# Reading a nanobody interface with an S4 domain protein

The starting design is a 126-residue nanobody that sets all three of its binding loops, the CDRs, against an RNA-binding S4 domain-containing protein from Bacillota. Every structure and outcome here comes from computation, and none is an experimental finding.

Target sequence: MTAKKIEITTEYIKLDSFLKFCGAALTGGQAKEMVKSGAVKVNNEICFQRGRKLKAGDEILIETAGARYVVEKKT

Starting design: QVQLVESGGGLVQAGDSLRLSCAASGRTDSILMGGWFRQALGKEREFVAVIGLVAGRTYYTDSVKGRFTISRDNAKNTVYLQMNSLKPEDTAVYYCARGGGGLGWDPTDLGDYDYWGQGTQVTVSS

Backbone model:
Amino acid sequence: MTAKKIEITTEYIKLDSFLKFCGAALTGGQAKEMVKSGAVKVNNEICFQRGRKLKAGDEILIETAGARYVVEKKT
Amino acid sequence: QVQLVESGGGLVQAGDSLRLSCAASGRTDSILMGGWFRQALGKEREFVAVIGLVAGRTYYTDSVKGRFTISRDNAKNTVYLQMNSLKPEDTAVYYCARGGGGLGWDPTDLGDYDYWGQGTQVTVSS
């Protein structure tokens, strides 16, 4: 499973914003539900924190969808 | 540059089904969502359905929930709209669209889609 590279222009992005930013969630409600239900792993650990700050190099996995993302800093 | 080609429109009777296809070609690696909009005669173009191309989550306008299903085949760079239990009110030109996401994007907003097809007519007679 190849990770989709997602570029950010800021130092970090919050997890719930990231899920919408990259299209893993299509609404804020979907992003909230995904995190609260434990559907999202950050660096191979389930993350329940919607406000988790993601930085370049962080990996996000949604196991039920087989979707993997990597945060990259836009240079 | 991305090009979108719709197919599958036509004239059908109320209660019938149609399947619309939207094939994308070109550089699609930055495209994160695929959607369908429609425009009835004399009305503004309106959101119908959207699918996230990586995770596959979907979202629909209320009037089509339970009747329409959006899906994707990433290997073919194609998004489908299966339209069941069609009603005369579904008569419109259907447009496929693709967008890249980003901060502040709204999957129901026409302005957040970068690429559009030319449209395919769907006509549902009573």
């Amino acid at each position: 499973m190849t990770a989709k590279k997602i570029e950010i222009t800021t130092e970090y992005i919050k997890l719930d914003s990231f899920l919408k930013f990259c299209g893993a969630a299509l609404t804020g409600g979907q992003a909230k539900e995904m995190v609260k239900s434990g559907a999202v792993k950050v660096n191979n650990e389930i993350c329940f924190q919607r406000g988790r700050k993601l930085k370049a190099g962080d990996e996000i996995l949604i196991e039920t969808a087989g979707a993997r993302y990597v945060v990259e800093k836009k240079t | 540059q991305v090009q979108l080609v719709e197919s599958g429109g036509g004239l059908v009777q109320a209660g019938d089904s149609l399947r619309l296809s939207c094939a994308a070609s070109g550089r699609t690696d930055s495209i994160l969502m695929g959607g369908w909009f429609r425009q009835a005669l004399g009305k503004e173009r309106e959101f119908v359905a959207v699918i996230g191309l990586v995770a596959g989550r979907t979202y629909y306008t209320d009037s089509v929930k339970g009747r329409f299903t959006i899906s994707r085949d990433n290997a073919k760079n194609t998004v489908y709209l299966q339209m069941n239990s069609l009603k005369p009110e579904d008569t419109a030109v259907y447009y496929c669209a693709r967008g890249g996401g980003g901060l502040g994007w709204d999957p129901t907003d026409l302005g957040d889609y970068d690429y559009w097809g030319q449209g395919t007519q769907v006509t549902v007679s009573s």

Residues are numbered sequentially along each chain, without an antibody numbering scheme. In CDR1, the backbone of Asp29 hydrogen-bonds to target Lys4, while Leu32 lies against target Lys4 and Cys22. CDR2 stretches from the target's strand residues Ala67 and Tyr69, across the loop carrying Ala24, Leu26 and Thr27, to the helix at Gln30. CDR3 meets the target's helical Lys20 and Phe21 and also reaches Leu26.

Each step makes one change to the working design, the best one so far.

## CDR3 and CDR2 at the target's helices

Step 1. The binder's Gly101, in CDR3, only grazes target Phe21. Does Gly101Val undermine what the working design is predicted to do well?

Result: Yes, predicted binding is worse, and the model finds no reliable placement for the variant. A branched valine may restrict a backbone shape that glycine allows. Glycine stays.

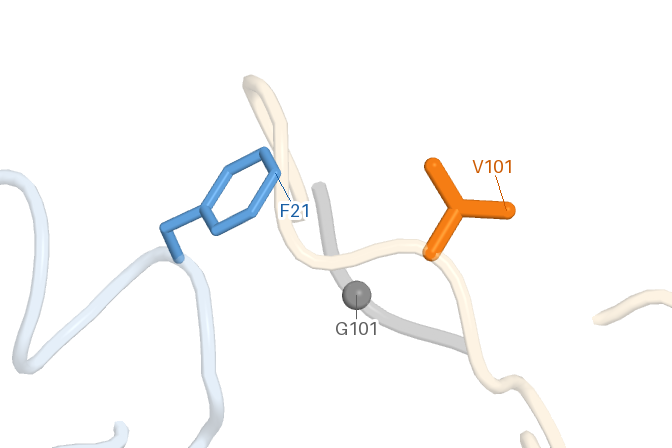
Gly101Val laid onto the earlier design's pose near Phe21, with the old side chain gray, the new one orange and target residues blue. Throughout, dashed lines are the polar contacts of just the one model drawn; the text counts only contacts that most of the models share.

Step 2. The binder's Arg57, in CDR2, rests on target Gln30 and Met34. How does Arg57Ser stack up against the working design on predicted binding?

Result: Far ahead, and the change is carried forward. Serine hydrogen-bonds to the backbone of target Ala24 and lies against Leu26. The binder's Met33 and Val54 pick up target Gly23 and Lys4 respectively, while its Trp105 loses Leu26 and a hydrogen bond to Lys20. A short polar side chain probably lets CDR2 settle closer to the target loop.

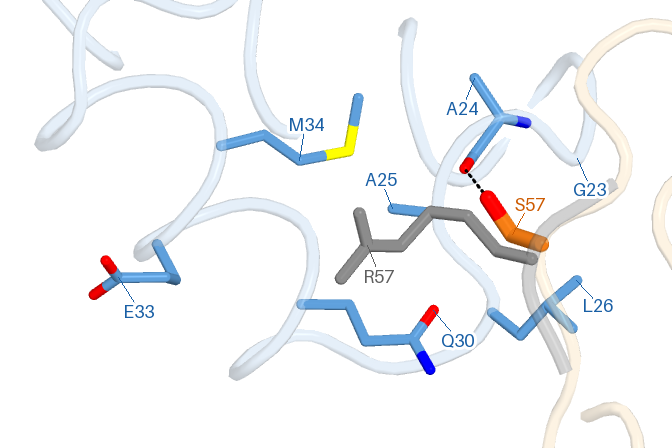
Arg57Ser with target Ala24, Leu26, Gln30 and Met34.

## CDR1 and CDR2 along the target's strands and loop

Step 3. The binder's Leu32, in CDR1, now nestles against target Lys4, Ile6 and Cys22. Is Leu32Glu predicted to bind worse than the working design?

Result: Yes, far worse, with no dependable pose. Despite the nearby lysine, this patch is largely nonpolar, and burying a carboxylate there is probably costly. Leucine stays.

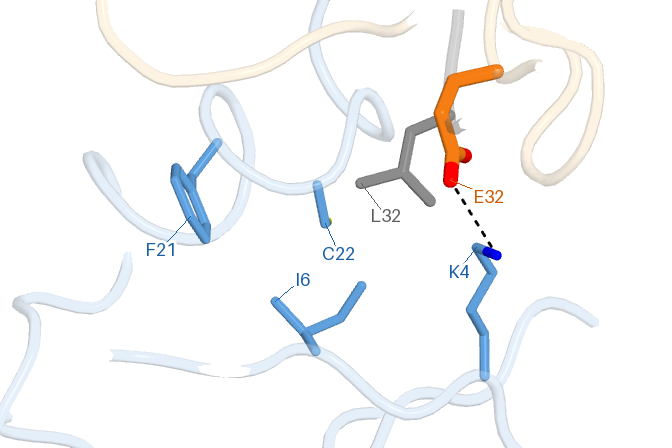
Leu32Glu with target Lys4, Ile6, Phe21 and Cys22.

Step 4. The binder's Ile51, in CDR2, just brushes target Leu26. If you try Ile51Phe, what would you anticipate for binding?

Result: A large predicted decline, and the complex cannot be placed with confidence. This position usually faces a nanobody's core, so a bulky ring may distort the base of CDR2. The change is dropped.

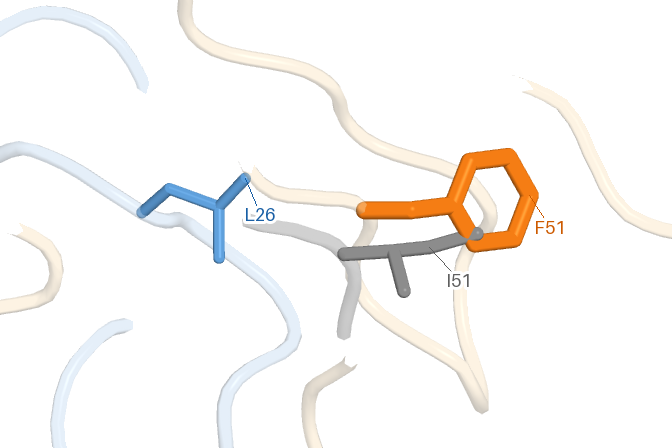
Ile51Phe near target Leu26.

Step 5. The binder's Met33, in CDR1, lies over target Gly23. Does Met33Tyr reduce the predicted affinity?

Result: Yes, sharply. Tyrosine holds no lasting contact with the target, although the binder's Trp105 touches Leu26 again and hydrogen-bonds to the Lys20 backbone. Flexible methionine may follow the surface at this glycine in a way a rigid ring cannot, and it is retained.

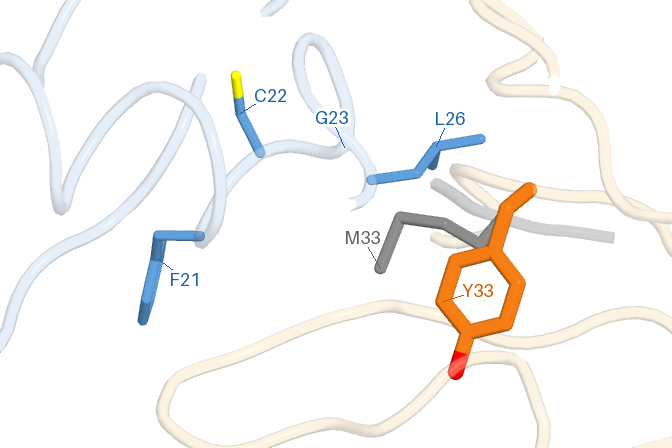
Met33Tyr with target Phe21, Cys22, Gly23 and Leu26.

Step 6. The binder's Val54, in CDR2, sits against target Lys4, Ala67 and Tyr69. Does Val54Glu undermine the working design's predicted binding?

Result: Yes, it does. Glutamate keeps Lys4 and Tyr69 but loses Ala67, and no salt bridge to the lysine appears. The binder's Trp105 makes the same gains as in the previous step, again without rescuing the variant. Compact, nonpolar valine seems to suit these strands better, and it stays.

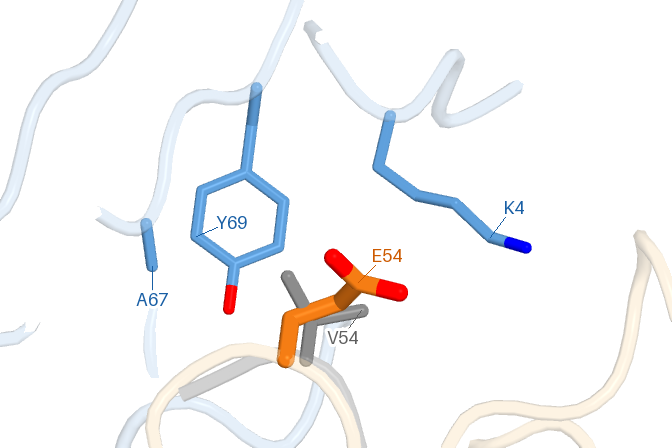
Val54Glu with target Lys4, Ala67 and Tyr69.

Step 7. Back in CDR1, the binder's Leu32 covers target Lys4, Ile6 and Cys22. How does Leu32Phe compare with the working design on predicted binding?

Result: Far behind, without a trustworthy pose. Phenylalanine is nonpolar too, so the difficulty may lie in accommodating its ring in this particular design. Leucine is kept.

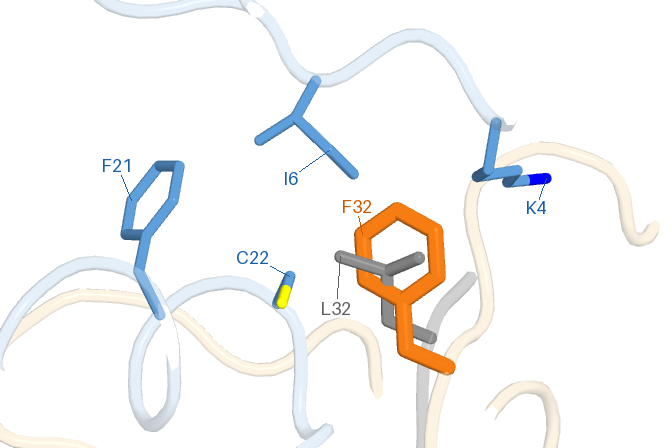
Leu32Phe with target Lys4, Ile6, Phe21 and Cys22.

## CDR3 around the target's Phe21

Step 8. The binder's Gly102 forms a backbone-to-backbone hydrogen bond with target Phe21. Is Gly102Arg predicted to be the worse binder?

Result: No, it is better, and it becomes the working design. Arginine hardly touches Phe21, but the neighbouring Gly101 takes over the backbone bond, and the binder's Met33 reaches target Leu26. The benefit probably comes from a rearranged loop, since the new side chain does so little at the interface.

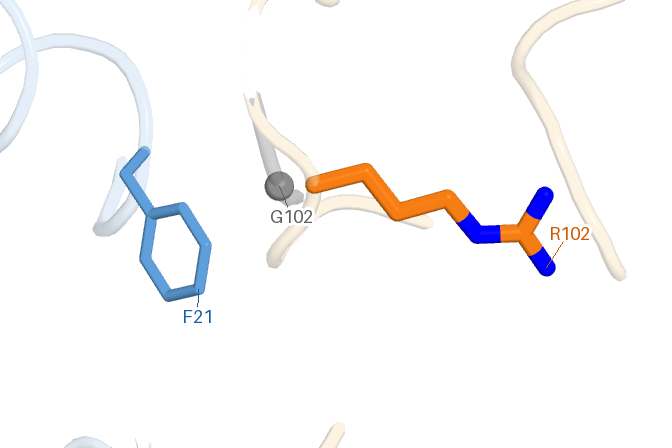
Gly102Arg beside target Phe21.

Step 9. The binder's Asp112, further along CDR3, has no consistent contact with the target. What would you expect of binding with Asp112Tyr?

Result: A predicted decline. Tyrosine hydrogen-bonds to the backbone of target Phe21, and the binder's Asp106 gains a salt bridge to target Lys20. These added contacts do not explain the loss, a reminder that more contacts need not make a better design. Aspartate stays.

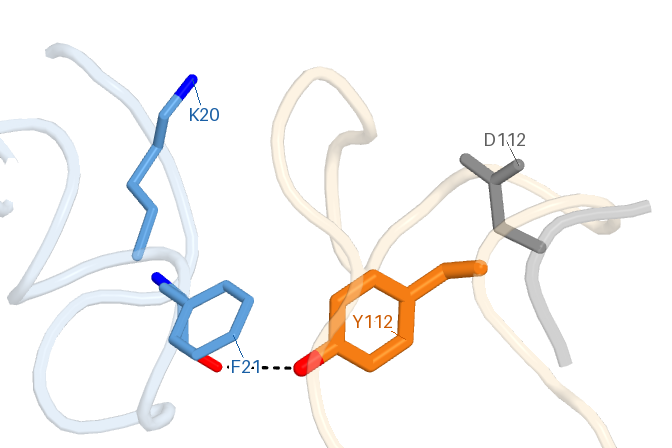
Asp112Tyr with target Lys20 and Phe21.

Step 10. The binder's Leu103, in CDR3, leans on target Ile13 and Phe21. Does Leu103Arg lower the computed affinity?

Result: No, it leaves it about as it is. Arginine keeps both contacts and adds hydrogen bonds to target Thr10 and the Tyr12 backbone. Its long hydrocarbon stem probably stands in for leucine, while the new bonds may only repay the cost of shedding water. The working design keeps leucine.

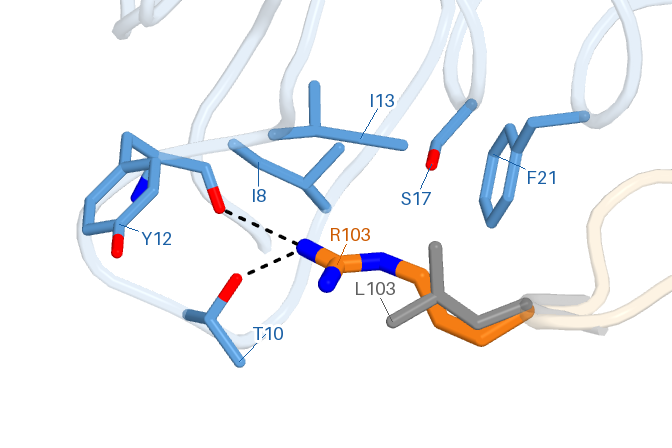
Leu103Arg with target Thr10, Tyr12, Ile13 and Phe21.

## The patches beside the target's Lys4

Step 11. The binder's Leu32 still rests on target Lys4, Ile6 and Cys22. Does Leu32Arg undermine what the working design achieves in the model?

Result: Yes, predicted binding falls steeply and no convincing pose emerges. Arginine would bring a positive charge close to Lys4. As glutamate also fares badly, the patch appears to disfavor charge of either sign, and leucine remains.

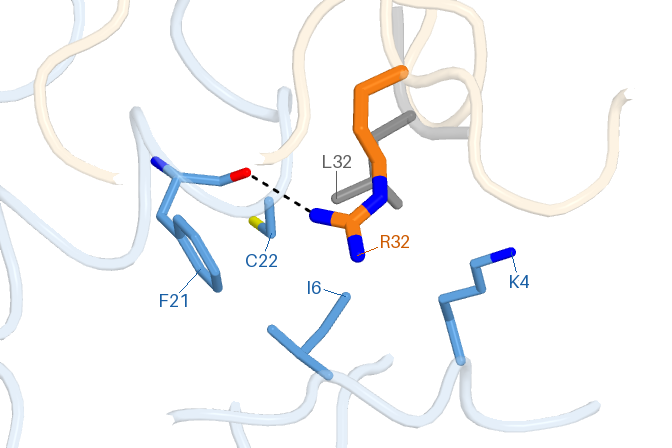
Leu32Arg with target Lys4, Ile6, Phe21 and Cys22.

Step 12. The binder's Val54 touches target Lys4, Ala67 and Tyr69. Where does Val54Met stand against the working design on predicted binding?

Result: Far behind. Methionine reaches the same target residues, but the binder's Leu32 loses Lys4 and its Gly101 loses the backbone bond to Phe21. The longer side chain may nudge the whole nanobody out of position, so nonpolar character alone seems insufficient. Valine stays.

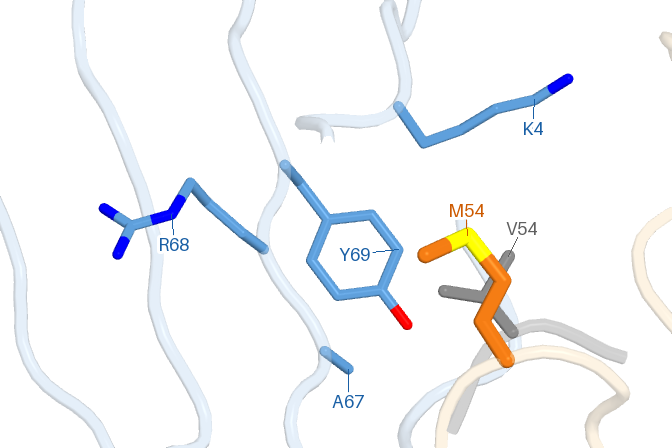
Val54Met with target Lys4, Ala67, Arg68 and Tyr69.

Step 13. Start again from the binder's Val54, against target Lys4, Ala67 and Tyr69. Is Val54Tyr predicted to bind worse?

Result: Yes, though the drop is smaller than with methionine. Tyrosine keeps those contacts, adds target Arg68, and hydrogen-bonds to the backbones of Thr2 and Arg68. Yet the binder's Leu32 again loses Lys4. Every replacement tried here is larger than valine, which suggests that compactness matters. The change is set aside.

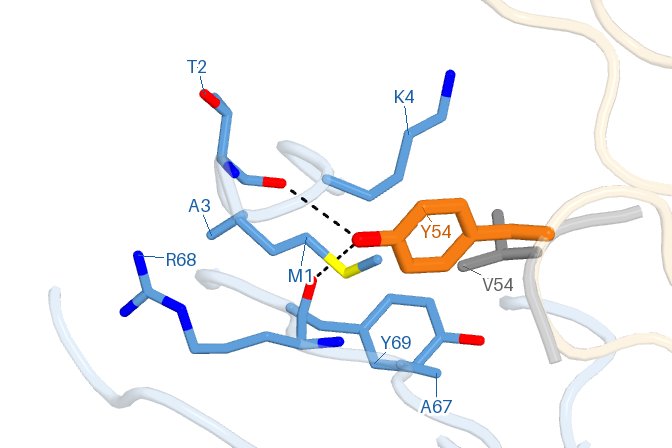
Val54Tyr with target Thr2, Lys4, Ala67, Arg68 and Tyr69.

## CDR2 over the target's loop, and the base of CDR3

Step 14. The binder's Gly52, in CDR2, skims target Gly23 and Leu26. If you try Gly52Asp, what would you anticipate for binding?

Result: A large predicted decline, with no settled pose. Glycine's light contact may reflect a gap too narrow for a side chain, and a charged one would also have to give up water. Glycine is kept.

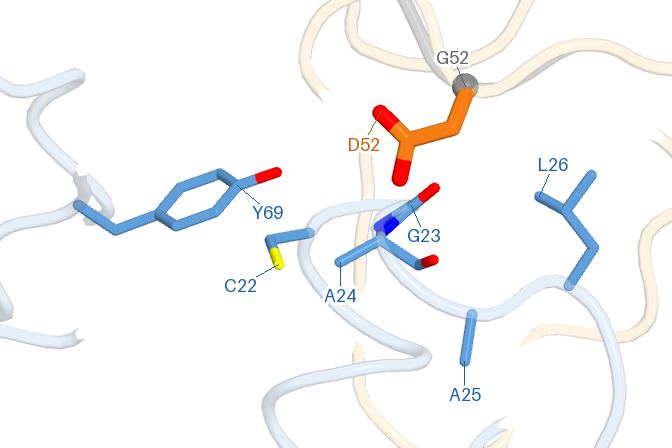
Gly52Asp laid onto the earlier design's pose near target Gly23, Ala24 and Leu26.

Step 15. The binder's Gly99, at the start of CDR3, makes no regular contact with the target. Does Gly99Ser reduce the predicted affinity?

Result: No, it raises it, and the change joins the working design. Serine has no regular target contact either. The binder's Trp105 returns to target Leu26, while its Met33 leaves Leu26 and its Gly101 loses the bond to Phe21. The effect is presumably indirect, perhaps a steadier CDR3, though the contacts do not settle this.

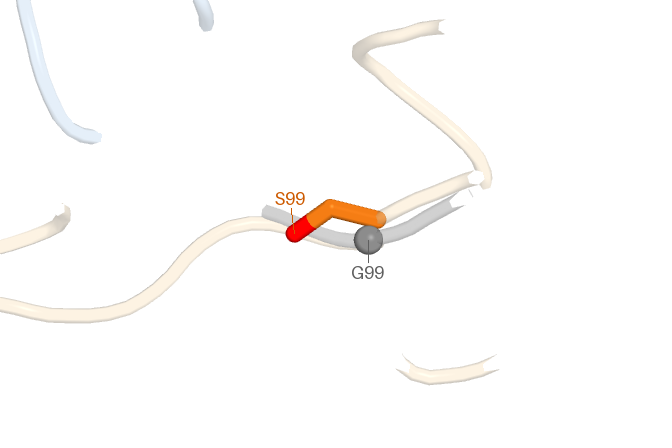
Gly99Ser, with no target residue close enough to be drawn.

Step 16. The binder's Gly52 lies lightly over target Gly23 and Leu26. Does Gly52Ser undermine the working design's modelled binding?

Result: Yes, severely, and again the placement is unreliable. Serine is small and neutral, so charge alone is unlikely to explain the aspartate result. Lack of room, or a backbone shape that needs glycine, would account for both. Glycine stays.

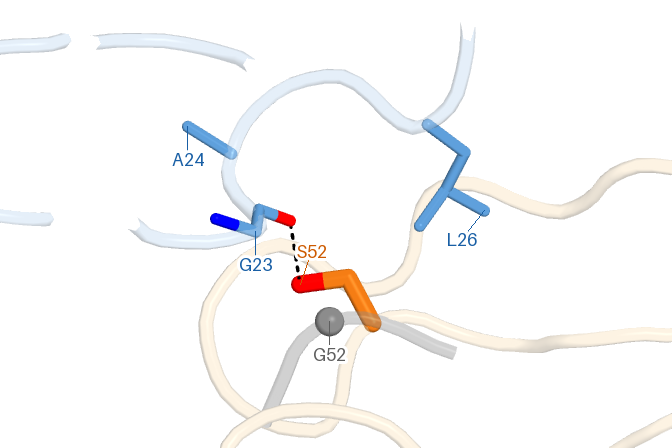
Gly52Ser with target Gly23, Ala24 and Leu26.

## Side chains of CDR2 and CDR1 on the target's nonpolar surface

Step 17. The binder's Tyr59, in CDR2, lies across target Leu26 and Thr27. How does Tyr59Gly stack up on predicted binding?

Result: Far behind the working design. Glycine makes only a glancing contact with Leu26, and the backbone of the binder's Thr58 loses its hydrogen bond to target Gln30. The ring probably both covers the target loop and holds its own neighbour in place. Tyrosine is retained.

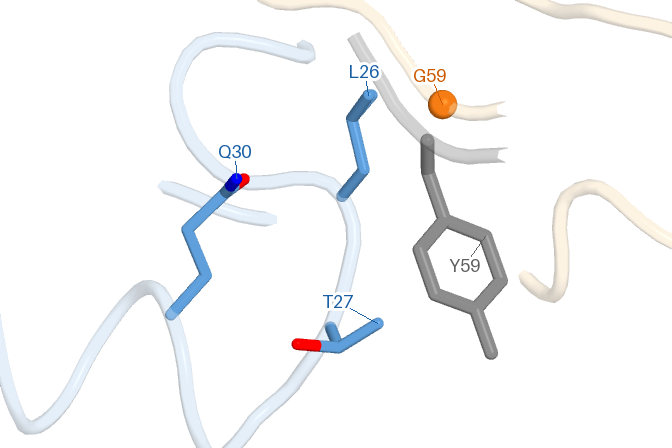
Tyr59Gly with target Leu26, Thr27 and Gln30.

Step 18. The binder's Leu32 contacts target Lys4, Ile6 and Cys22, now in a design carrying Arg102 and Ser99. Is Leu32Phe predicted to bind worse in this setting?

Result: No, it is roughly equivalent. Phenylalanine keeps leucine's contacts and adds target Phe21. The same change fares far worse in step 7, so the intervening CDR3 changes may help accommodate the ring, though neither can be singled out. With no clear gain, leucine stays.

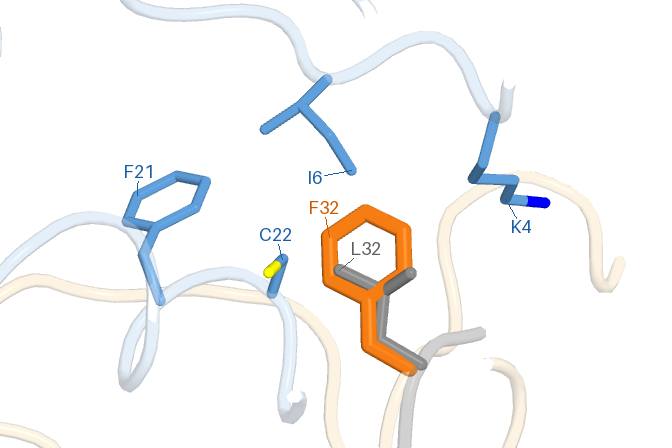
Leu32Phe with target Lys4, Ile6, Phe21 and Cys22.

## What this target wants from a binder

The best design overall carries Arg57Ser, Gly102Arg and Gly99Ser. It is predicted to bind far better than the starting design, and its interface is modelled with confidence.

Final design: QVQLVESGGGLVQAGDSLRLSCAASGRTDSILMGGWFRQALGKEREFVAVIGLVAGSTYYTDSVKGRFTISRDNAKNTVYLQMNSLKPEDTAVYYCARSGGRLGWDPTDLGDYDYWGQGTQVTVSS

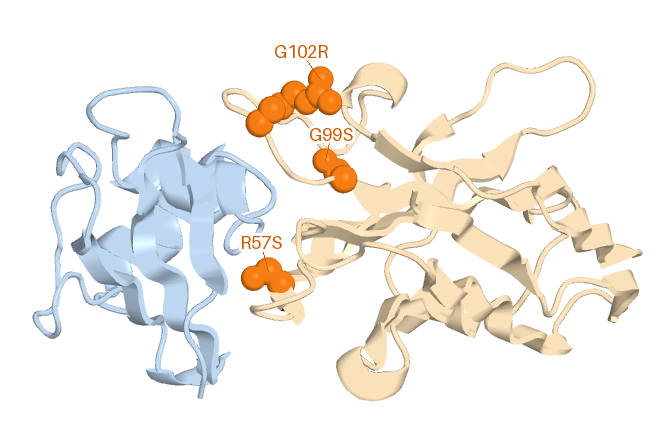
The whole final complex, with the target pale blue, the binder pale orange and the side chains that differ from the start as orange spheres.

The predictions favor close coverage of the target loop from Gly23 to Thr27. The binder's Val50, Ser57, Tyr59 and Trp105 surround target Leu26, with Met33 on Gly23 and Ala55 on Ala24. Binder position 57 does best with a short side chain that can hydrogen-bond to the target backbone, 59 with its aromatic ring, and 33 with flexible methionine. The backbones of binder Asp29 and Thr58 add hydrogen bonds to target Lys4 and Gln30.

Beside target Lys4, the predictions favor an uncharged, nonpolar residue at binder position 32, where leucine is more dependable than phenylalanine, and compact valine at 54. In CDR3, position 103 can cover target Ile13 and Phe21 with either leucine or arginine. Ser99 and Arg102 appear to help by shaping the loop.

The changes to avoid, on these predictions, are charge at binder position 32, extra bulk at 33, 51 or 54, loss of the ring at 59, tyrosine at 112, and replacement of the glycines at 52 and 101. Here, a new contact appears to be worth less than preserving the fit of the loops around it.